Q: The target is large ribosomal subunit protein uL29 from the Bacteroidota/Chlorobiota group: MKAHEIRQLTVEEIKKRIQDEEVNRGHLKFQLATRQLASPILVRASRRNIARLKTILNEKLSQENLKIENKGI

The starting binder is an antibody Fv: VH: EVQLQESGPGLVKPSQSLSLTCTVTGYSITRGDYWNWLRQLPGNKLEWMGYISYIGSTRYNPSLKRRISITRDTSKNQFFLQLNSVTTEDTATYYCARAKIVYSFYLDYWGQGTSVTVSS VL: DIQMTQTTSSLSASLGDRVTISCRASQDIDNGLNWYQQKPDGTVKLLIYYALLLRSGVPSRFSGSGSGTDYSLTISNLDQDDIATYFCQQGDDSPYTFGGGTKLEIK

Structure prediction before any mutation:
């Protein structure tokens, strides 16, 4: 999923996606270890997606922290 | 089990608004996921129209810009399509569907579809 | 917008056959490719998501393959219930777009 697509989601939506993708990554790893999944491509893609989600989440949280500091003035 | 059902008028006059309801059973539309409208135009042309998310945020296909509105009534577990200023080119079968965004966007439950004709 | 192309609009095969339906994206969609079955009565269900993952309850004779821009759906041991139109759809970048469909008929 493209980074600009993720940036259109809210902080709450991104947190939910990270939670869901981490659960599904665990299932993919298990399926790969038991040979129910033939290719590691999905495990690598899942790891890349989680990293991208976390990066964009941190960007949005930093922007929210700046807004909270300005409002508290 | 999650079920979606479209309802609304099957005939709409040009220049009027098209209004459809999706009734969801077996899953709360505020619990999670993305609640979509799609349509199938003549020639097997499936078009994603937009969604309302479980927190009430919306996203629309730019091709329908300023004509489309998706809303919800969480107490009835329903979400709605309004398409303004319709023409005969809006004649289609309309579907509501649930989407998940886990690795990417996909539509895991669909309604049965409802036929809408735009005609004088 | 990402254009999805299914060059084969209809396909005729026999019971028990193995058929492959192709789908091409206008740009890399990073396995964000889904397959749907539309029955003649208009009902639609998800078969495969994220290019390779079989939806729970879908028979294992359905499988997905591909990466980048080129993807395929394979149906093994073709059954009468497989009479349908098959659509690919990309979920990588909005607006989420569909292929033109491939109608499968049994001889």
């Amino acid at each position: 999923m493209k980074a600009h697509e993720i940036r259109q989601l809210t902080v709450e939506e991104i947190k939910k996606r990270i939670q869901d993708e981490e659960v599904n990554r665990g299932h993919l790893k298990f399926q790969l270890a038991t040979r129910q999944l033939a290719s590691p491509i999905l495990v690598r893609a899942s790891r890349r997606n989680i990293a991208r989600l976390k990066t964009i989440l941190n960007e949005k949280l930093s922007q929210e922290n700046l807004k909270i500091e300005n409002k508290g003035i | 089990e999650v079920q979606l059902q479209e309802s609304g008028p099957g005939l709409v006059k040009p220049s009027q608004s098209l209004s459809l309801t999706c009734t969801v059973t077996g899953y709360s539309i505020t619990r999670g996921d993305y609640w979509n409208w799609l349509r199938q135009l003549p020639g097997n042309k499936l078009e994603w129209m937009g969604y309302i998310s479980y927190i009430g945020s919306t996203r629309y296909n730019p091709s329908l810009k300023r004509r489309i509105s998706i809303t919800r009534d969480t107490s009835k577990n329903q979400f709605f399509l309004q398409l303004n200023s319709v023409t005969t080119e809006d004649t289609a079968t309309y579907y509501c569907a649930r989407a998940k965004i886990v690795y990417s966007f996909y539509l895991d439950y669909w309604g049965q579809g409802t036929s809408v004709t735009v005609s004088s | 917008d990402i254009q999805m192309t299914q060059t084969t609009s209809s396909l005729s095969a026999s019971l028990g056959d193995r058929v492959t339906i192709s789908c091409r994206a206008s740009q890399d969609i990073d396995n964000g490719l889904n397959w749907y079955q539309q029955k003649p009565d208009g009902t639609v269900k998800l078969l495969i998501y994220y290019a390779l993952l079989l939806r729970s309850g879908v028979p294992s004779r359905f499988s997905g393959s591909g990466s980048g821009t080129d993807y395929s759906l394979t149906i093994s041991n073709l059954d009468q219930d497989d009479i349908a139109t098959y659509f690919c759809q990309q979920g990588d970048d909005s607006p989420y777009t569909f292929g033109g469909g491939t109608k499968l008929e049994i001889k």

Where do they meet?

A: On the target's N-terminus and helices. The heavy chain covers E13, R17 and N24, while the light chain meets M1, K2, H4 and E5 and reaches L42 and R48. Binder residues carry H: or L: for heavy or light chain, target residues have no prefix, and numbering is sequential along each chain. All structures and effects on binding here are a model's predictions, not measurements.

Q: Is combining L:L53F, L:D93G and L:Y96L harmful or helpful?

A: Very harmful, the prediction suggests. In the parent sequence, meaning the best design so far, L:L53 rests against L42, L:D93 hydrogen-bonds to H4, and L:Y96 to E5. The variant cannot be placed reliably, so its contacts offer no explanation.

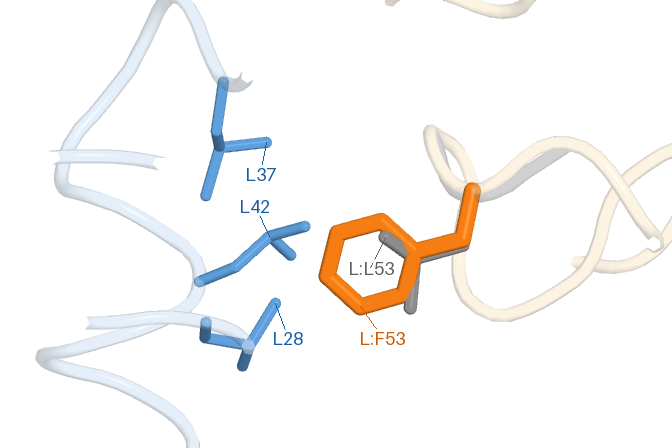
L:L53F overlaid on the parent's pose near L28, L37 and L42, with the old side chain gray, the new one orange and target residues blue. In every panel, a dashed line is a polar contact in that particular model; only those that persist from model to model count as bonds in the text.

Q: With L:L53W alone, would the binder hold the target more firmly?

A: No, less firmly, as modelled. Tryptophan keeps L42 and reaches L28, but neighboring L:L52 loses L42. The bulky ring may crowd its surroundings, despite new backbone hydrogen bonds from CDR-H3.

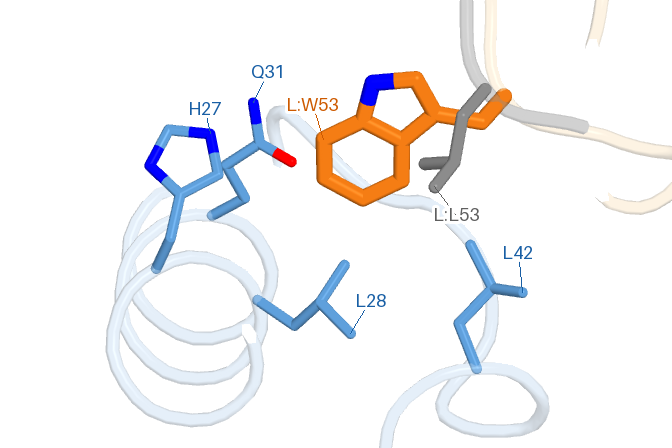
L:L53W with H27, L28, Q31 and L42.

Q: Is L:Y96H expected to enhance or reduce affinity?

A: It is expected to do neither. Histidine only grazes E5, and both the tyrosine's hydrogen bond and that of L:S94 to this glutamate disappear. Those bonds seem dispensable here, and the parent sequence stays.

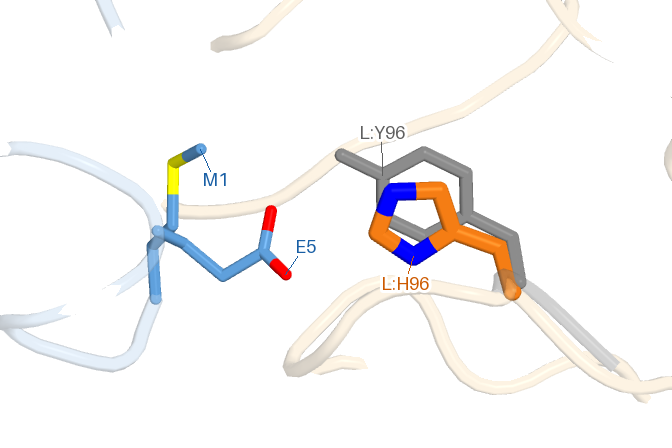
L:Y96H with M1 and E5.

Q: Is predicted binding worse or better with H:Y103D, L:L52M and L:D93R?

A: Worse. The step replaces a ring lying against N24, L28 and S46, a leucine touching L42, and an aspartate bonded to H4. No dependable pose emerges, so the cause remains open.

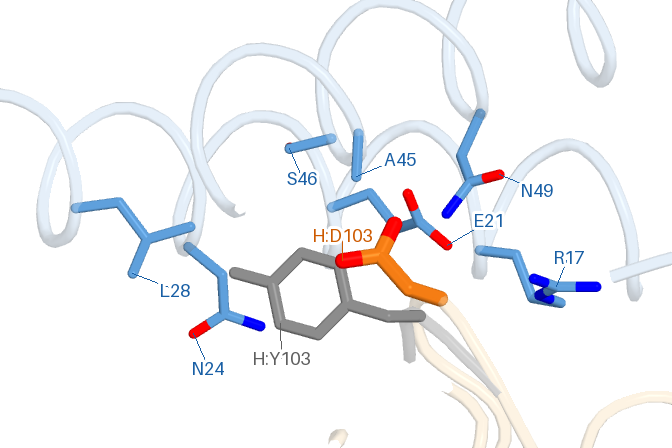
H:Y103D overlaid on the parent's pose, with target residues including N24, L28 and S46.

Q: How should L:N31F rank against the parent sequence?

A: Above it in predicted binding. The CDR-L1 asparagine hardly reaches I41 and L42, whereas phenylalanine settles against both and A45, which L:Y50 gives up. Covering this hydrophobic patch with a nonpolar ring plausibly explains the gain. H:Y103 also gains a hydrogen bond to the N24 backbone. L:N31F is carried forward.

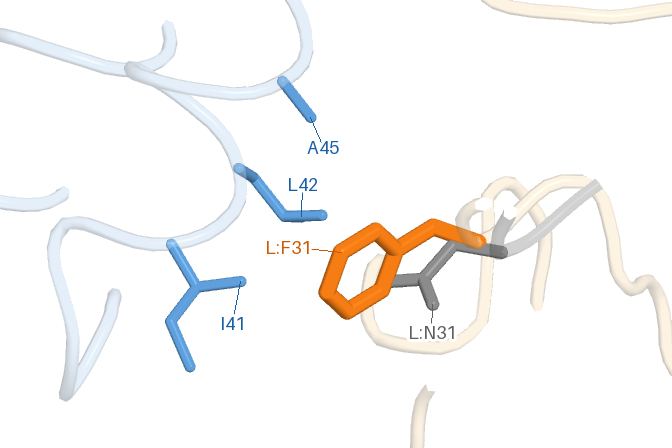
L:N31F with I41, L42 and A45.

Q: Do H:R59V, H:F105L and L:S94I together help or harm?

A: They do considerable predicted harm. H:R59 forms a salt bridge with E5 and leans on Q8, while valine merely brushes Q8. L:I94 touches H4 and E5 but lacks the serine's hydrogen bonds to E5. Neither residue at H:105 makes steady contact. Removing polar partners from E5 may be costly, even though H:Y51 supplies a new one.

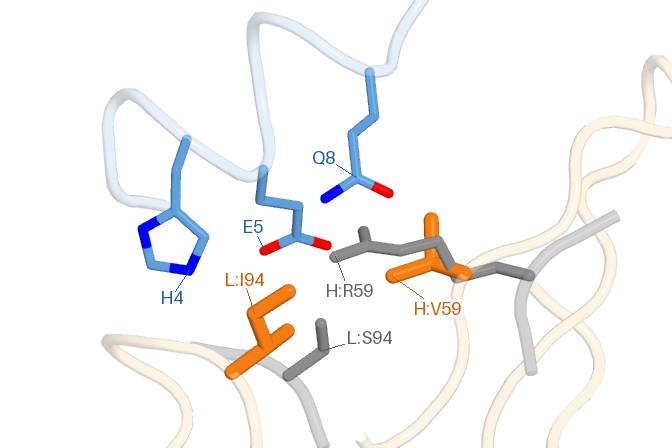
L:S94I and H:R59V with H4, E5 and Q8.

Q: Would L:L53E give a firmer hold?

A: No, the predicted hold is about as firm as before. Glutamate keeps the contact with L42 but drops L28, and the pose shifts, bringing H:Y103 onto L42. Leucine appears replaceable here, though it stays in the parent sequence.

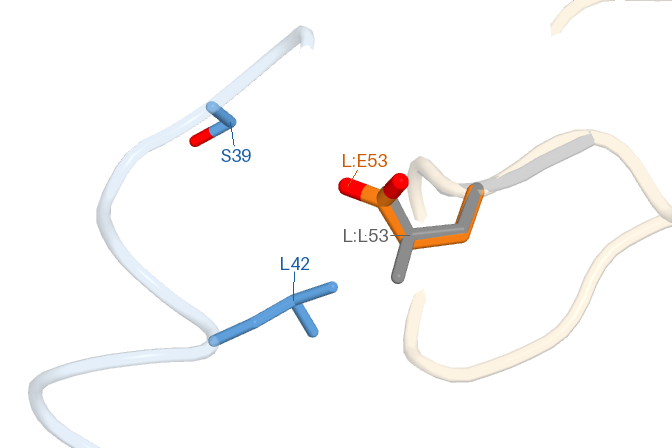
L:L53E with S39 and L42, the old binder overlaid on the new pose.

Q: Should H:R59T alone raise or lower affinity?

A: It is expected to lower it sharply. Threonine makes no steady contact, giving up the E5 salt bridge and Q8. The hydrogen bonds from L:D28 to K2 and L:D92 to M1 also go. In this parent, the long, positive arginine seems to anchor the target's N-terminal end.

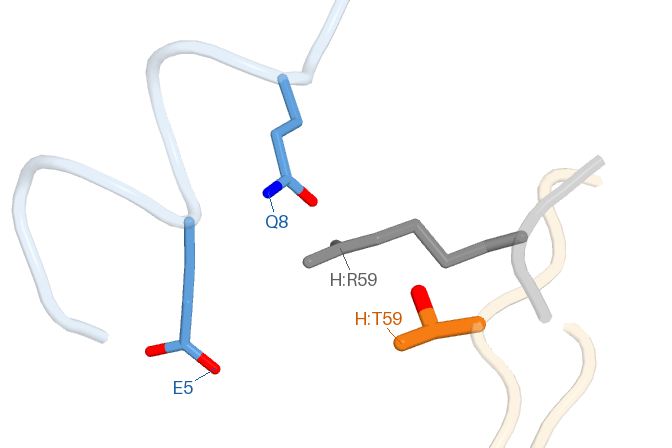
H:R59T with E5 and Q8.

Q: Does binding get better or worse with H:Y54T, L:L52F and L:D93S?

A: Worse, by prediction. Threonine loses the tyrosine's contact with E13, and serine loses the aspartate's contacts with K2 and H4. L:F52 touches L42 as leucine does. Either loss could matter, but this step cannot separate them.

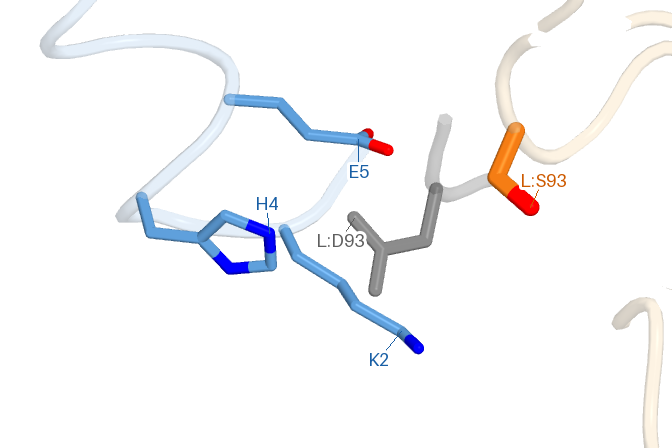
L:D93S with K2, H4 and E5.

Q: Where does a variant with H:I55G, H:R59S and H:I101V rank?

A: Above the parent sequence in modelled binding, and all three are carried forward. H:I55 lies against T10 and E13, whereas glycine bonds to E13 through its backbone. H:V101 keeps the isoleucine's contacts with M1 and R17 but loses the backbone bond to R17. H:S59 scarcely reaches E5 or Q8, so the salt bridge goes.

The pose shifts, however, and H:Y51 now both rests against E5 and hydrogen-bonds to it. The rearrangement may make arginine unnecessary, though no single substitution can take the credit.

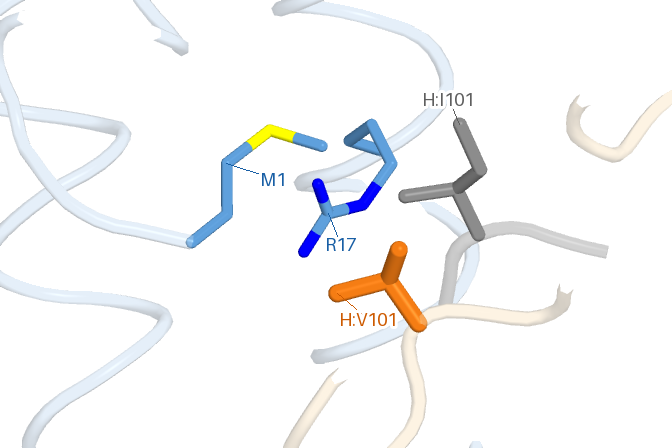
H:I101V with M1 and R17.

Q: Are H:Y103H, L:Y50L and L:D93A helpful or harmful together?

A: Harmful, according to the prediction. H:Y103 now bonds to N24 and N49 and covers L28, L42 and A45. Histidine keeps only A45, adding a backbone bond to E21. L:L50 largely loses the tyrosine's contact with L42 and A45, and L:A93 keeps K2 but loses the H4 bond. Poorer coverage of the hydrophobic patch probably contributes.

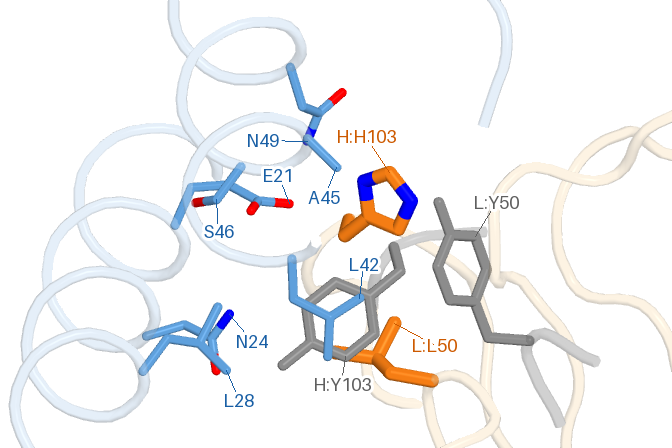
H:Y103H and L:Y50L with target residues including N24, L28, L42 and A45.

Q: Would the binder grip more firmly with L:L52V?

A: No, about as firmly as before in the model. In this pose, both leucine and valine only skim I41, so there seems little to gain or lose. Leucine stays.

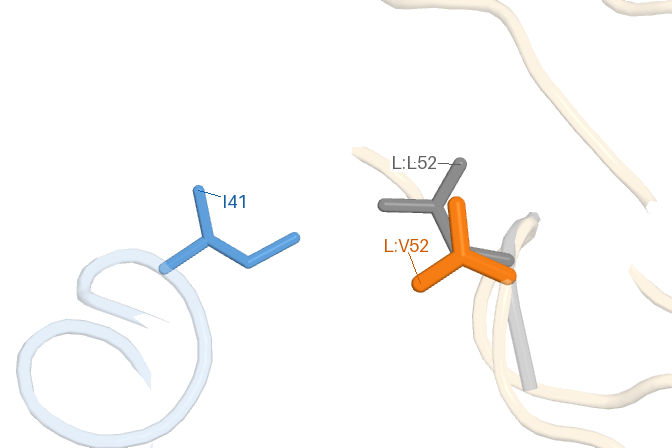
L:L52V with I41.

Q: Are H:Y54K, H:Y103R and L:F31L expected to enhance affinity or reduce it?

A: They are expected to reduce it greatly. Lysine loses the tyrosine's contacts with E13 and touches only the similarly charged K16. Arginine bonds to N24 and, through its backbone, E21, but leaves L28, L42 and A45. L:L31 loses I41. Charged side chains seem poor replacements for these tyrosines, although the effects are not isolated.

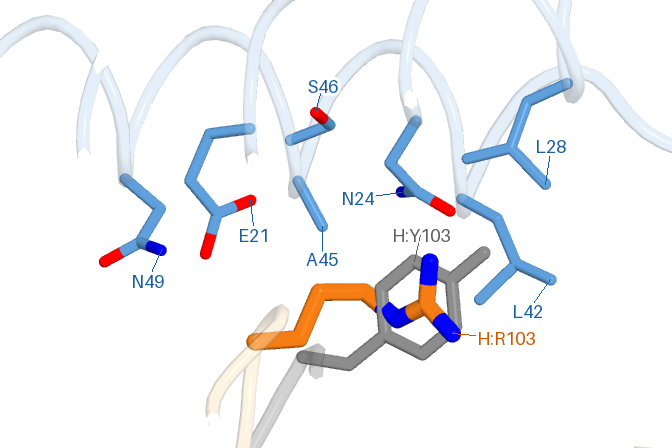
H:Y103R with target residues including E21, N24, L28 and L42.

Q: Is binding worse or better with L:F31S alone?

A: Neither: predicted binding is about unchanged, and phenylalanine stays. Serine loses I41, and the salt bridge from L:D30 to R44 goes too. In the shifted pose the ring rests only on I41, which may explain why it matters less than when first introduced.

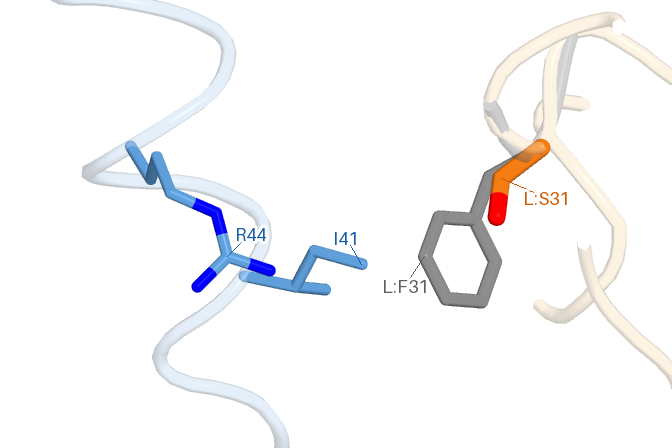
L:F31S with I41 and R44.

Q: How do H:Y34L, H:V101L and L:Y50I together rank against the parent sequence?

A: Far below it in predicted binding. H:L34 loses M1, H:L101 keeps M1 but loses R17, and L:I50 keeps L42 but loses A45. The bonds from H:Y51 to E5 and H:Y54 to the E13 backbone also vanish, suggesting that the disruption spreads beyond the substituted positions.

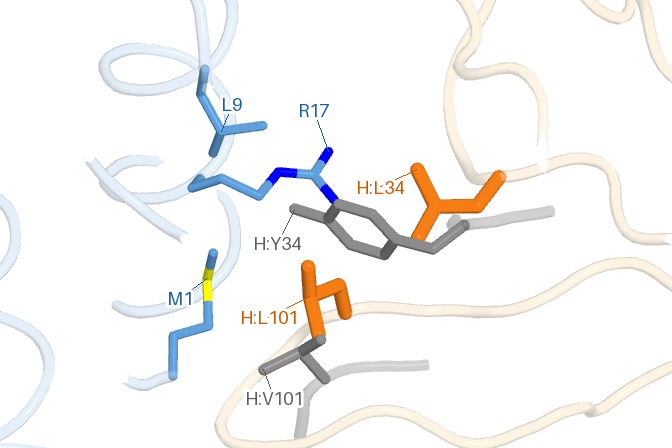
H:V101L and H:Y34L with M1, L9 and R17.

Q: Which design is best overall?

A: The one carrying L:N31F, H:I55G, H:R59S and H:I101V. It is predicted to bind far better than the start, with moderate confidence in its interface.

Its sequence is: VH: EVQLQESGPGLVKPSQSLSLTCTVTGYSITRGDYWNWLRQLPGNKLEWMGYISYGGSTSYNPSLKRRISITRDTSKNQFFLQLNSVTTEDTATYYCARAKVVYSFYLDYWGQGTSVTVSS VL: DIQMTQTTSSLSASLGDRVTISCRASQDIDFGLNWYQQKPDGTVKLLIYYALLLRSGVPSRFSGSGSGTDYSLTISNLDQDDIATYFCQQGDDSPYTFGGGTKLEIK

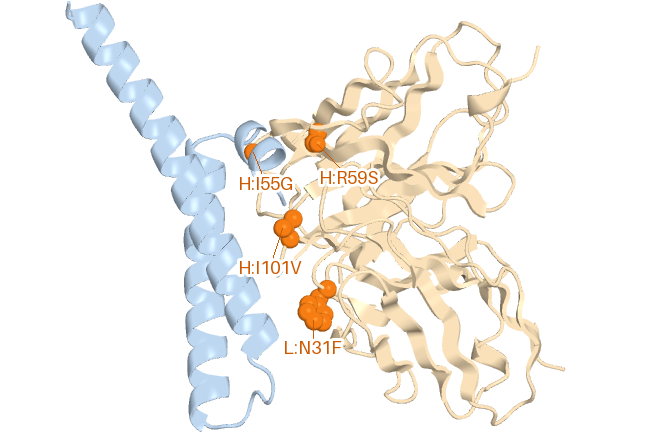
The final complex, with the target pale blue, the binder pale orange and side chains that differ from the start as orange spheres.

Q: What does this target want from a binder?

A: The predictions favor aromatic cover for the hydrophobic patch of L28, I41, L42 and A45, supplied by H:Y103, L:Y50 and, depending on the pose, L:F31. They favor hydrogen-bond donors around the glutamates: H:S53, H:Y54, H:S57 and the H:G55 backbone at E13, and H:Y51 at E5, where L:Y96 also bonds but appears replaceable by histidine. H:Y34 and H:V101 cover M1, while the acidic L:D92, L:D93 and L:D30 meet K2, H4 and R48 respectively.

They disfavor tryptophan at L:53, and removing H:R59 without the accompanying changes at H:55 and H:101. Replacing H:Y103, H:Y54, L:Y50 or L:D93 also looks best avoided, though that evidence comes only from combined substitutions.